The binder covers a long helical face of the cell division protein FtsH from Dickeya. Leucine, isoleucine and aromatic side chains run along this surface, with charged residues between and beside them. The binder is an 89-residue miniprotein that lays two helices against it.

Target sequence: MNRQQRLAAEKRQLLRRIQQQRLDLAAEKNRWLEMTAPYDACWQKWARVRRYLVLIPPAIAILGIRHPQRLIGFARRAATVWSTVKLVRAILPPPRH

Starting binder: PPPEEEIEKALEPLIPQLPRLLKTIIKLIKNIKALKKIVKEAKKNGGDVKDIKETLKFAKESENDVKNTYKEVAKSAKRVAAIFPPLLA

The two are predicted to dock like this:
Amino acid sequence: MNRQQRLAAEKRQLLRRIQQQRLDLAAEKNRWLEMTAPYDACWQKWARVRRYLVLIPPAIAILGIRHPQRLIGFARRAATVWSTVKLVRAILPPPRH
Amino acid sequence: PPPEEEIEKALEPLIPQLPRLLKTIIKLIKNIKALKKIVKEAKKNGGDVKDIKETLKFAKESENDVKNTYKEVAKSAKRVAAIFPPLLA
Repeated sequence: MNRQQRLAAEKRQLLRRIQQQRLDLAAEKNRWLEMTAPYDACWQKWARVRRYLVLIPPAIAILGIRHPQRLIGFARRAATVWSTVKLVRAILPPPRH
Repeated sequence: PPPEEEIEKALEPLIPQLPRLLKTIIKLIKNIKALKKIVKEAKKNGGDVKDIKETLKFAKESENDVKNTYKEVAKSAKRVAAIFPPLLA
């Protein structure tokens, strides 16, 4: 029977896909960072908006600082939830304007 | 006309890039899950212990790569958002 052969072929295909997708991800990350680099250089021009930055939502800071145990416990579930909910919303067209 | 139009045009290339990044992250997570499922099946069937270990290490490294990429992009997006005035509610 070819069950062992089929699993080995499926594993090889997944490994190749994952490797390619990691390369795609790195390229997309680098492009994002390159596209945002001019805005980092302009940061000093926008120093006046610093006062608005004091109002940055504290939820992000509280979530990342206060609940490291939750980050560990949610690592598996957060990957599923945020990829399903947030990414579906990002892929779905936003309301028209 | 306000400089907001110039800012929107500068941001236009970024808008499709973020969904593309997130789509790639979704594909990676799905394929990593599928890989882990194959390893689990191989472990039940008495597969090569060394191969199983190497494959799980690769899956974990791939998950860390996704996590680090998301963090880098989120940090960069926060800096870009800080250039513009806060959302006036």

All structures and binding effects described here are computed, and none has been tested by experiment. Each variant is built on, and compared with, the best design so far, called the parent.

## Positions 17 and 21

The predicted verdict on Q to V at position 17 with L to K at position 21 is reduced binding. In the parent, Q17 lies against target R31, and L21 against target E28 and W32. The variant yields no reliable pose, so its contacts cannot be read. A charge beside the tryptophan may be costly, but the swaps are not tested separately.

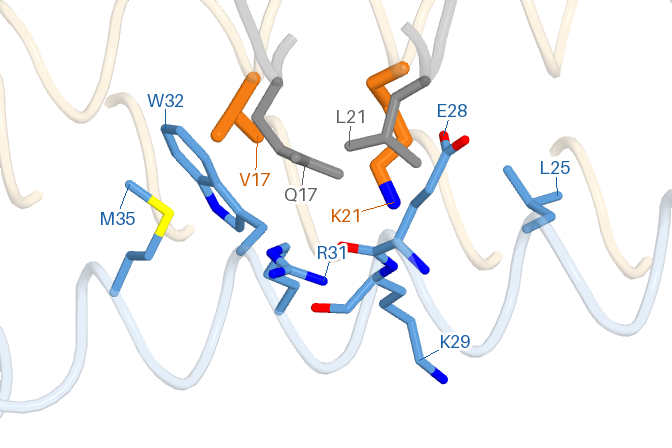
Q to V at 17 and L to K at 21 near target E28, R31 and W32, with old side chains gray, new ones orange and target residues blue. Only one of the repeated predictions is pictured each time, with dashes for its possible hydrogen bonds; only those that persist from model to model count as bonds in the text.

## Positions 22 and 38

Predicted affinity increases after L to Y at position 22 and I to V at position 38. Neither residue at 22 touches the target consistently. The smaller V38 keeps target E10 and K11 and exchanges L14 for L7, while the binder shifts and brings its T55 against K11. This end may seat better, though either swap could be responsible. Both carry forward.

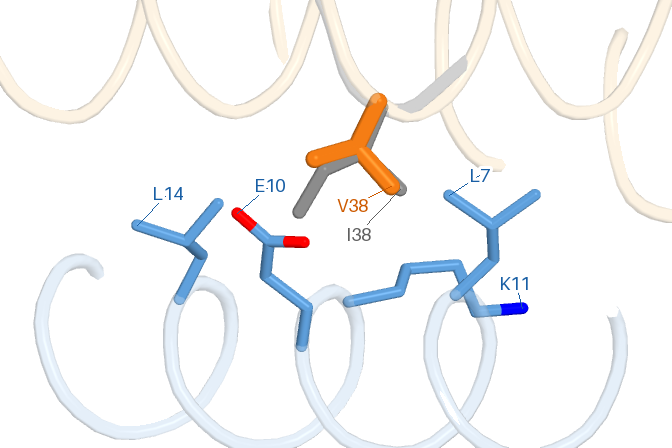
I to V at 38 beside target L7, E10, K11 and L14, with the old binder overlaid on the new pose.

## Positions 10 and 51

With A to L at position 10 and D to N at position 51, the variant is predicted to bind about as tightly as the parent. Position 10 keeps its hydrogen bond to target Y39, which uses the backbone and needs no particular side chain. N51 replaces a salt bridge to target K11 with a hydrogen bond, suggesting that the charge is dispensable. The parent stays.

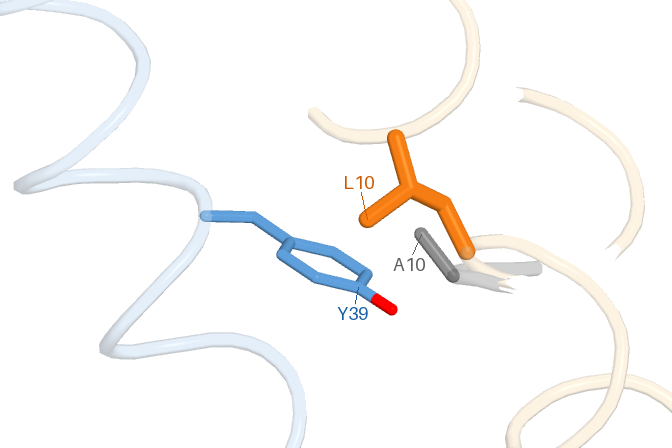
A to L at 10 beside target Y39, with the old binder overlaid on the new pose.

## Positions 28 and 83

For L to F at position 28 with I to V at position 83, the computed verdict is weaker binding. F28 meets the same target residues as leucine (I18, Q21, R22 and L25), and V83 adds target W43 to Y39. Around target R22, the binder loses the hydrogen bond from S62 but gains a salt bridge from E61 and packing from F58. These exchanges do not clearly explain the decline, and both swaps are dropped.

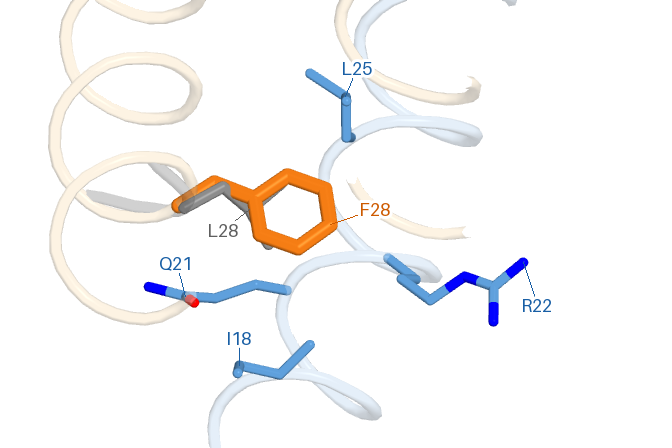
L to F at 28 among target I18, Q21, R22 and L25, with the old binder overlaid on the new pose.

## Positions 24 and 65

Modeled affinity rises following T to M at position 24 and D to W at position 65. M24 gives up a hydrogen bond to target E28 and lies along D24, L25 and E28. W65 gives up a salt bridge to target R22 and covers R22, L25 and A26. Charged side chains have nonpolar stems, and burying these together with L25 plausibly outweighs the lost polar bonds. The pair enters the parent with the credit undivided.

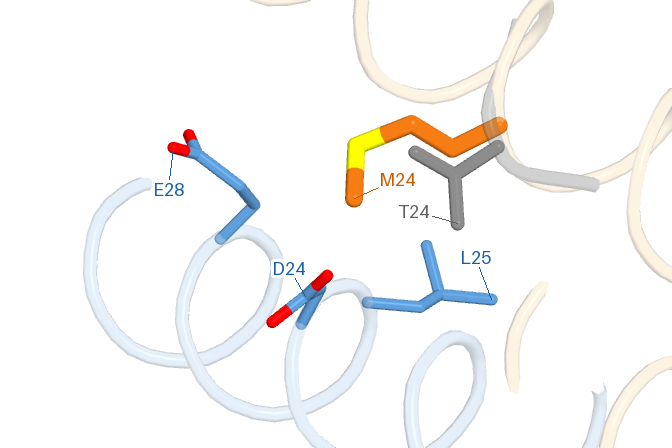
T to M at 24 against target D24, L25 and E28, with the old binder overlaid on the new pose.

## Positions 34 and 74

The variant with A to D at both position 34 and position 74 is expected to match the parent. D34 rests on target L14 as alanine does, and position 74 makes no lasting contact either way. Both sites are probably exposed enough to keep a carboxylate hydrated. Neither swap is kept.

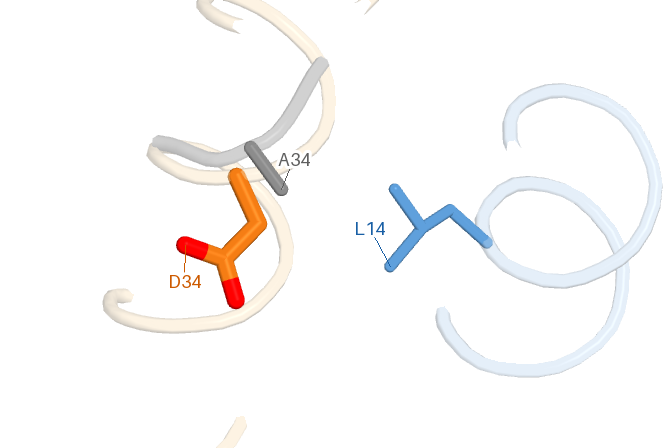
A to D at 34 beside target L14.

## Positions 65 and 85

The prediction for W to F at position 65 with P to A at position 85 is unchanged binding. F65 covers the same target R22, L25 and A26, so a single aromatic ring appears sufficient. A85, in a loop, only grazes target I56. A few contacts elsewhere lapse as the pose moves, and the parent retains W65 and P85.

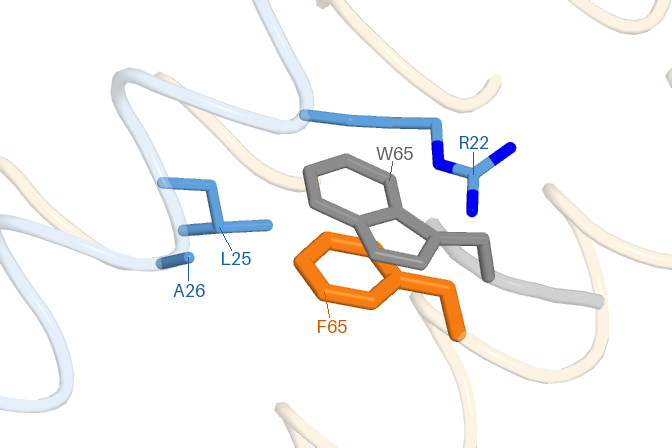
W to F at 65 against target R22, L25 and A26.

## Positions 17, 19 and 31

Computed affinity increases with Q to E at position 17, P to N at position 19 and N to S at position 31. E17 loses a hydrogen bond to target E28 and sits near its like charge, but adds packing on E28 and M35 to that on W32. S31 releases target L14 while keeping I18 and the hydrogen bond to Q21. Position 19 has no steady contact, although removing a proline may regularize the first helix. The source of the gain is unresolved, and all three carry forward.

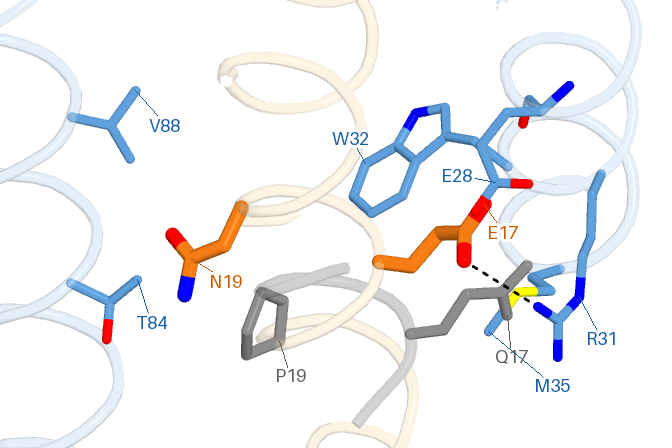
Q to E at 17 and P to N at 19, with target E28, R31, W32 and M35 among the residues drawn.

## Positions 83 and 87

With I to V at position 83 and L to M at position 87, predicted binding stays near that of the parent. V83 again touches target Y39 and W43, while M87 loses the leucine's contact with target W82. That loop contact seems to contribute little, and valine at 83 is not always harmful. The parent stands.

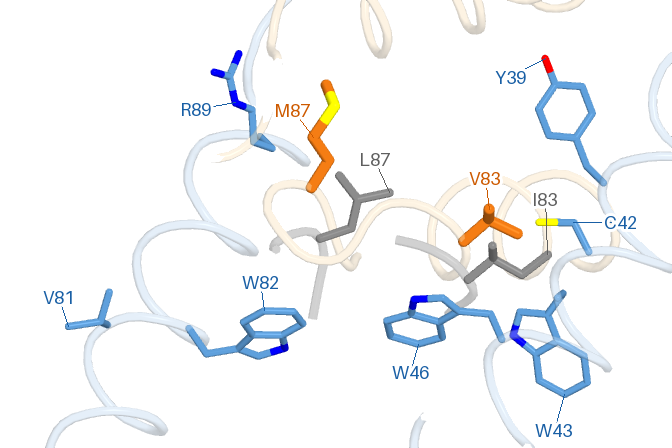
I to V at 83 and L to M at 87 near target Y39, W43 and W82.

## Positions 17 and 61

The modeled verdict on E to R at position 17 with E to W at position 61 is no appreciable change. R17 forms a salt bridge with target E28, but approaches the like charge of R31 and leaves W32. W61 lies on target R22, which glutamate only brushes, and the hydrogen bond from binder S62 disappears. With both charges nearby on the target, either sign at 17 probably meets attraction and repulsion. Neither swap is adopted.

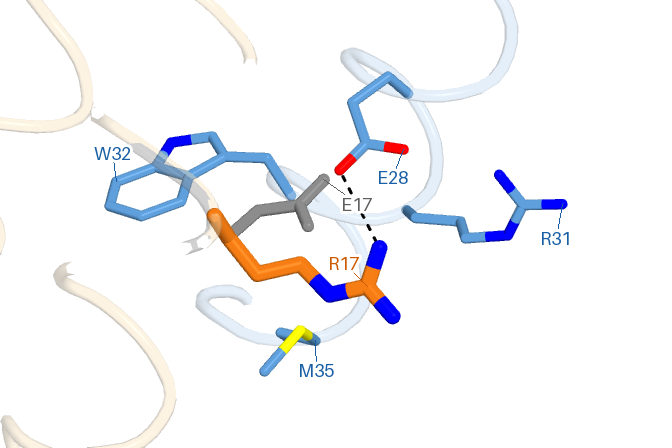
E to R at 17 near target E28, R31, W32 and M35, with the old binder overlaid on the new pose.

## Positions 11 and 21

Predicted affinity falls after L to Q at position 11 and L to F at position 21. Q11 just reaches target Y39, where leucine has no steady contact. F21 keeps target E28 and K29 but trades W32 for L25. The ring may be too bulky here, or the polar Q11 may disturb the binder's own packing. The parent keeps both leucines.

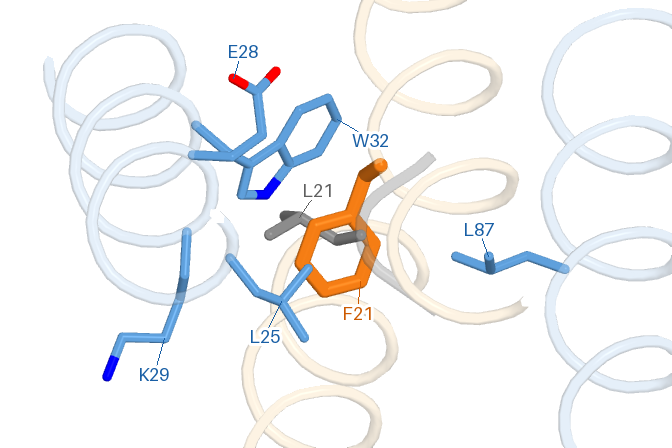
L to F at 21 near target L25, E28, K29 and W32.

## Positions 35 and 58

The variant with L to F at position 35 and F to R at position 58 is predicted to bind less tightly. F35 retains target K11, L14, L15 and I18. R58, however, scarcely reaches target L15 and abandons I18, both of which F58 covers, and binder S31 also loses I18. Uncovering this hydrophobic patch is the likelier cause, though crowding by F35 cannot be excluded. The variant is set aside.

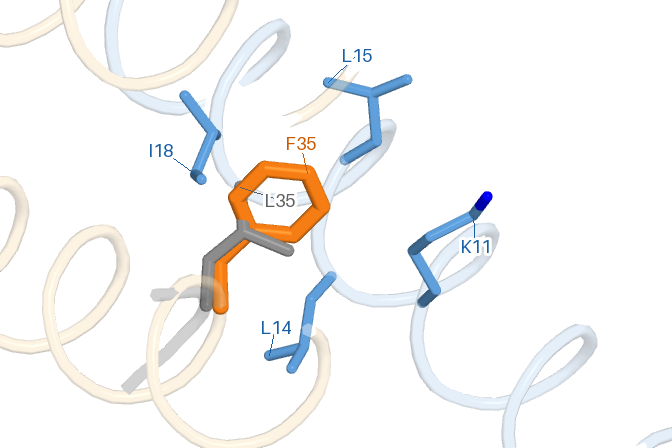
L to F at 35 among target K11, L14, L15 and I18, with the old binder overlaid on the new pose.

## Positions 21, 28 and 85

For L to V at position 21, L to F at position 28 and P to A at position 85, the computed result is similar binding. V21 touches only target E28, losing K29 and W32, but binder T69 and V73 take up those two contacts. F28 adds target Q21 to I18 and R22, and A85 remains off the interface. Gains may offset losses, and phenylalanine at 28 is tolerated in this setting. The parent is unchanged.

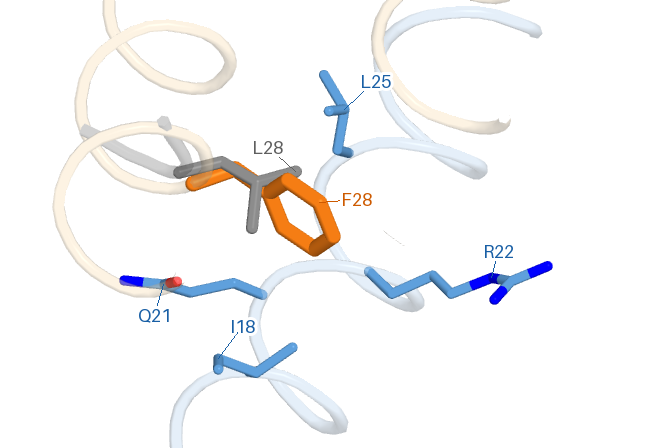
L to F at 28 among target I18, Q21, R22 and L25, with the old binder overlaid on the new pose.

## Positions 41, 51 and 58

Expected affinity is maintained following E to A at position 41, D to M at position 51 and F to Y at position 58. Salt bridges to target R3 and K11 vanish, although A41 still touches L7 and M51 lies along K11. Y58 preserves the aromatic cover on target L15 and I18. Packing thus seems more important here than exposed ion pairs. None of the swaps is retained.

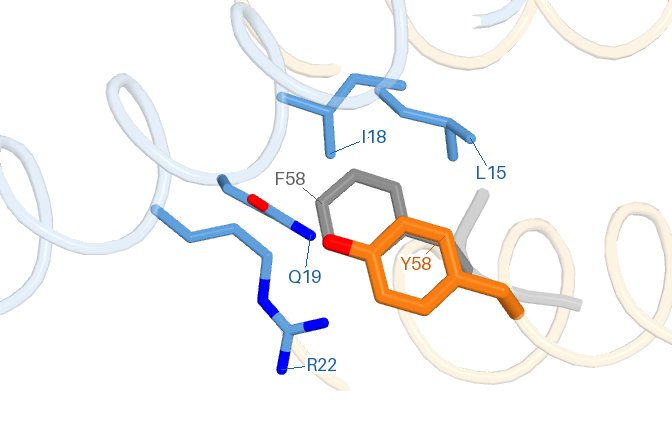
F to Y at 58 near target L15, I18, Q19 and R22.

## Positions 17, 21 and 65

With E to K at position 17, L to K at position 21 and W to D at position 65, the variant is predicted to bind far less tightly. K17 holds only target M35. K21 still touches target W32 and forms a salt bridge with E28, while binder R20 loses its own. D65 regains the salt bridge to target R22 but uncovers L25 and A26. The new ion pairs apparently cannot repay the lost nonpolar burial, and the variant is discarded.

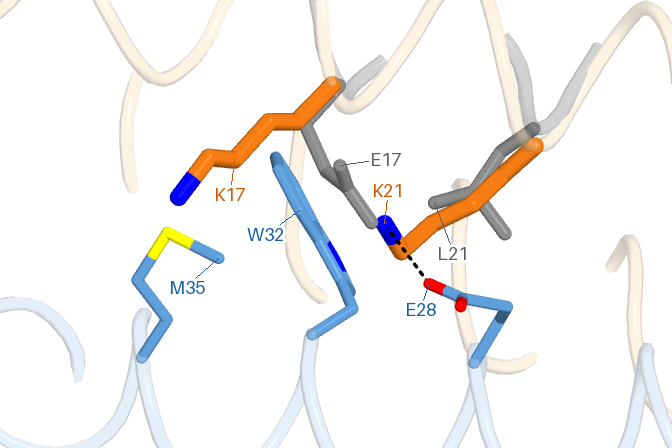
E to K at 17 and L to K at 21 near target E28, W32 and M35, with the old binder overlaid on the new pose.

## Positions 13, 18 and 80

The predicted verdict on P to A at position 13, L to E at position 18 and V to A at position 80 is reduced binding. A13 nearly loses target M35, and A80 loses T36. E18 gains a salt bridge to target R77 but places a carboxylate against W32, where leucine offers a nonpolar surface. Any of these could weaken the hydrophobic cluster, and none is kept.

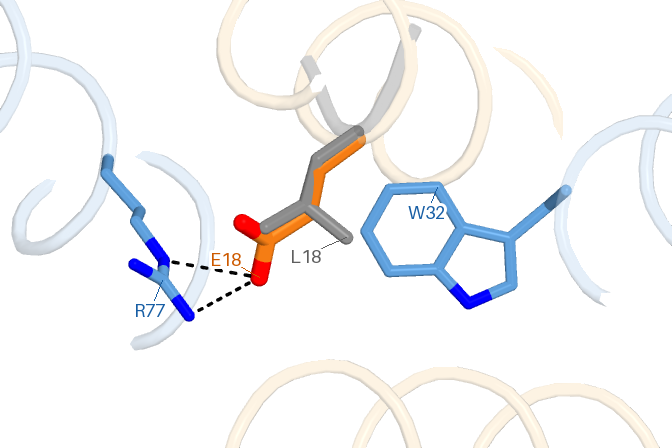
L to E at 18 beside target W32 and R77, with the old binder overlaid on the new pose.

## The resulting design

The best design combines Y22 and V38, M24 and W65, and E17, N19 and S31. It has a confidently modeled interface and is predicted to bind far better than the starting binder.

Final binder: PPPEEEIEKALEPLIPELNRLYKMIIKLIKSIKALKKVVKEAKKNGGDVKDIKETLKFAKESENWVKNTYKEVAKSAKRVAAIFPPLLA

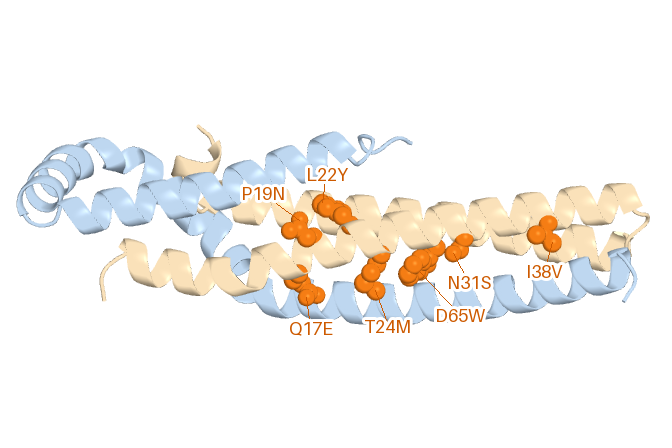
The final complex, with the target pale blue, the binder pale orange and side chains that differ from the start as orange spheres.

The predictions favor nonpolar cover along the target's helical face. Target L14, L15 and I18 are met by binder L35, V38, L28 and an aromatic residue, F or Y, at 58. The patch around target R22, L25 and A26 suits methionine at 24 and W or F at 65. Target W32, M35, T36 and Y39 are served by binder P13, L14, L18, a modest aliphatic residue at 21, V80 and I83.

The models are more permissive at binder positions 17, 34, 41 and 51, where charge can change within variants of similar predicted affinity. They argue against charges at 18, 21, 58 or 65 and against a bulky ring at 21, although each was tried only alongside other swaps. Above all, they disfavor giving up hydrophobic packing to gain a salt bridge.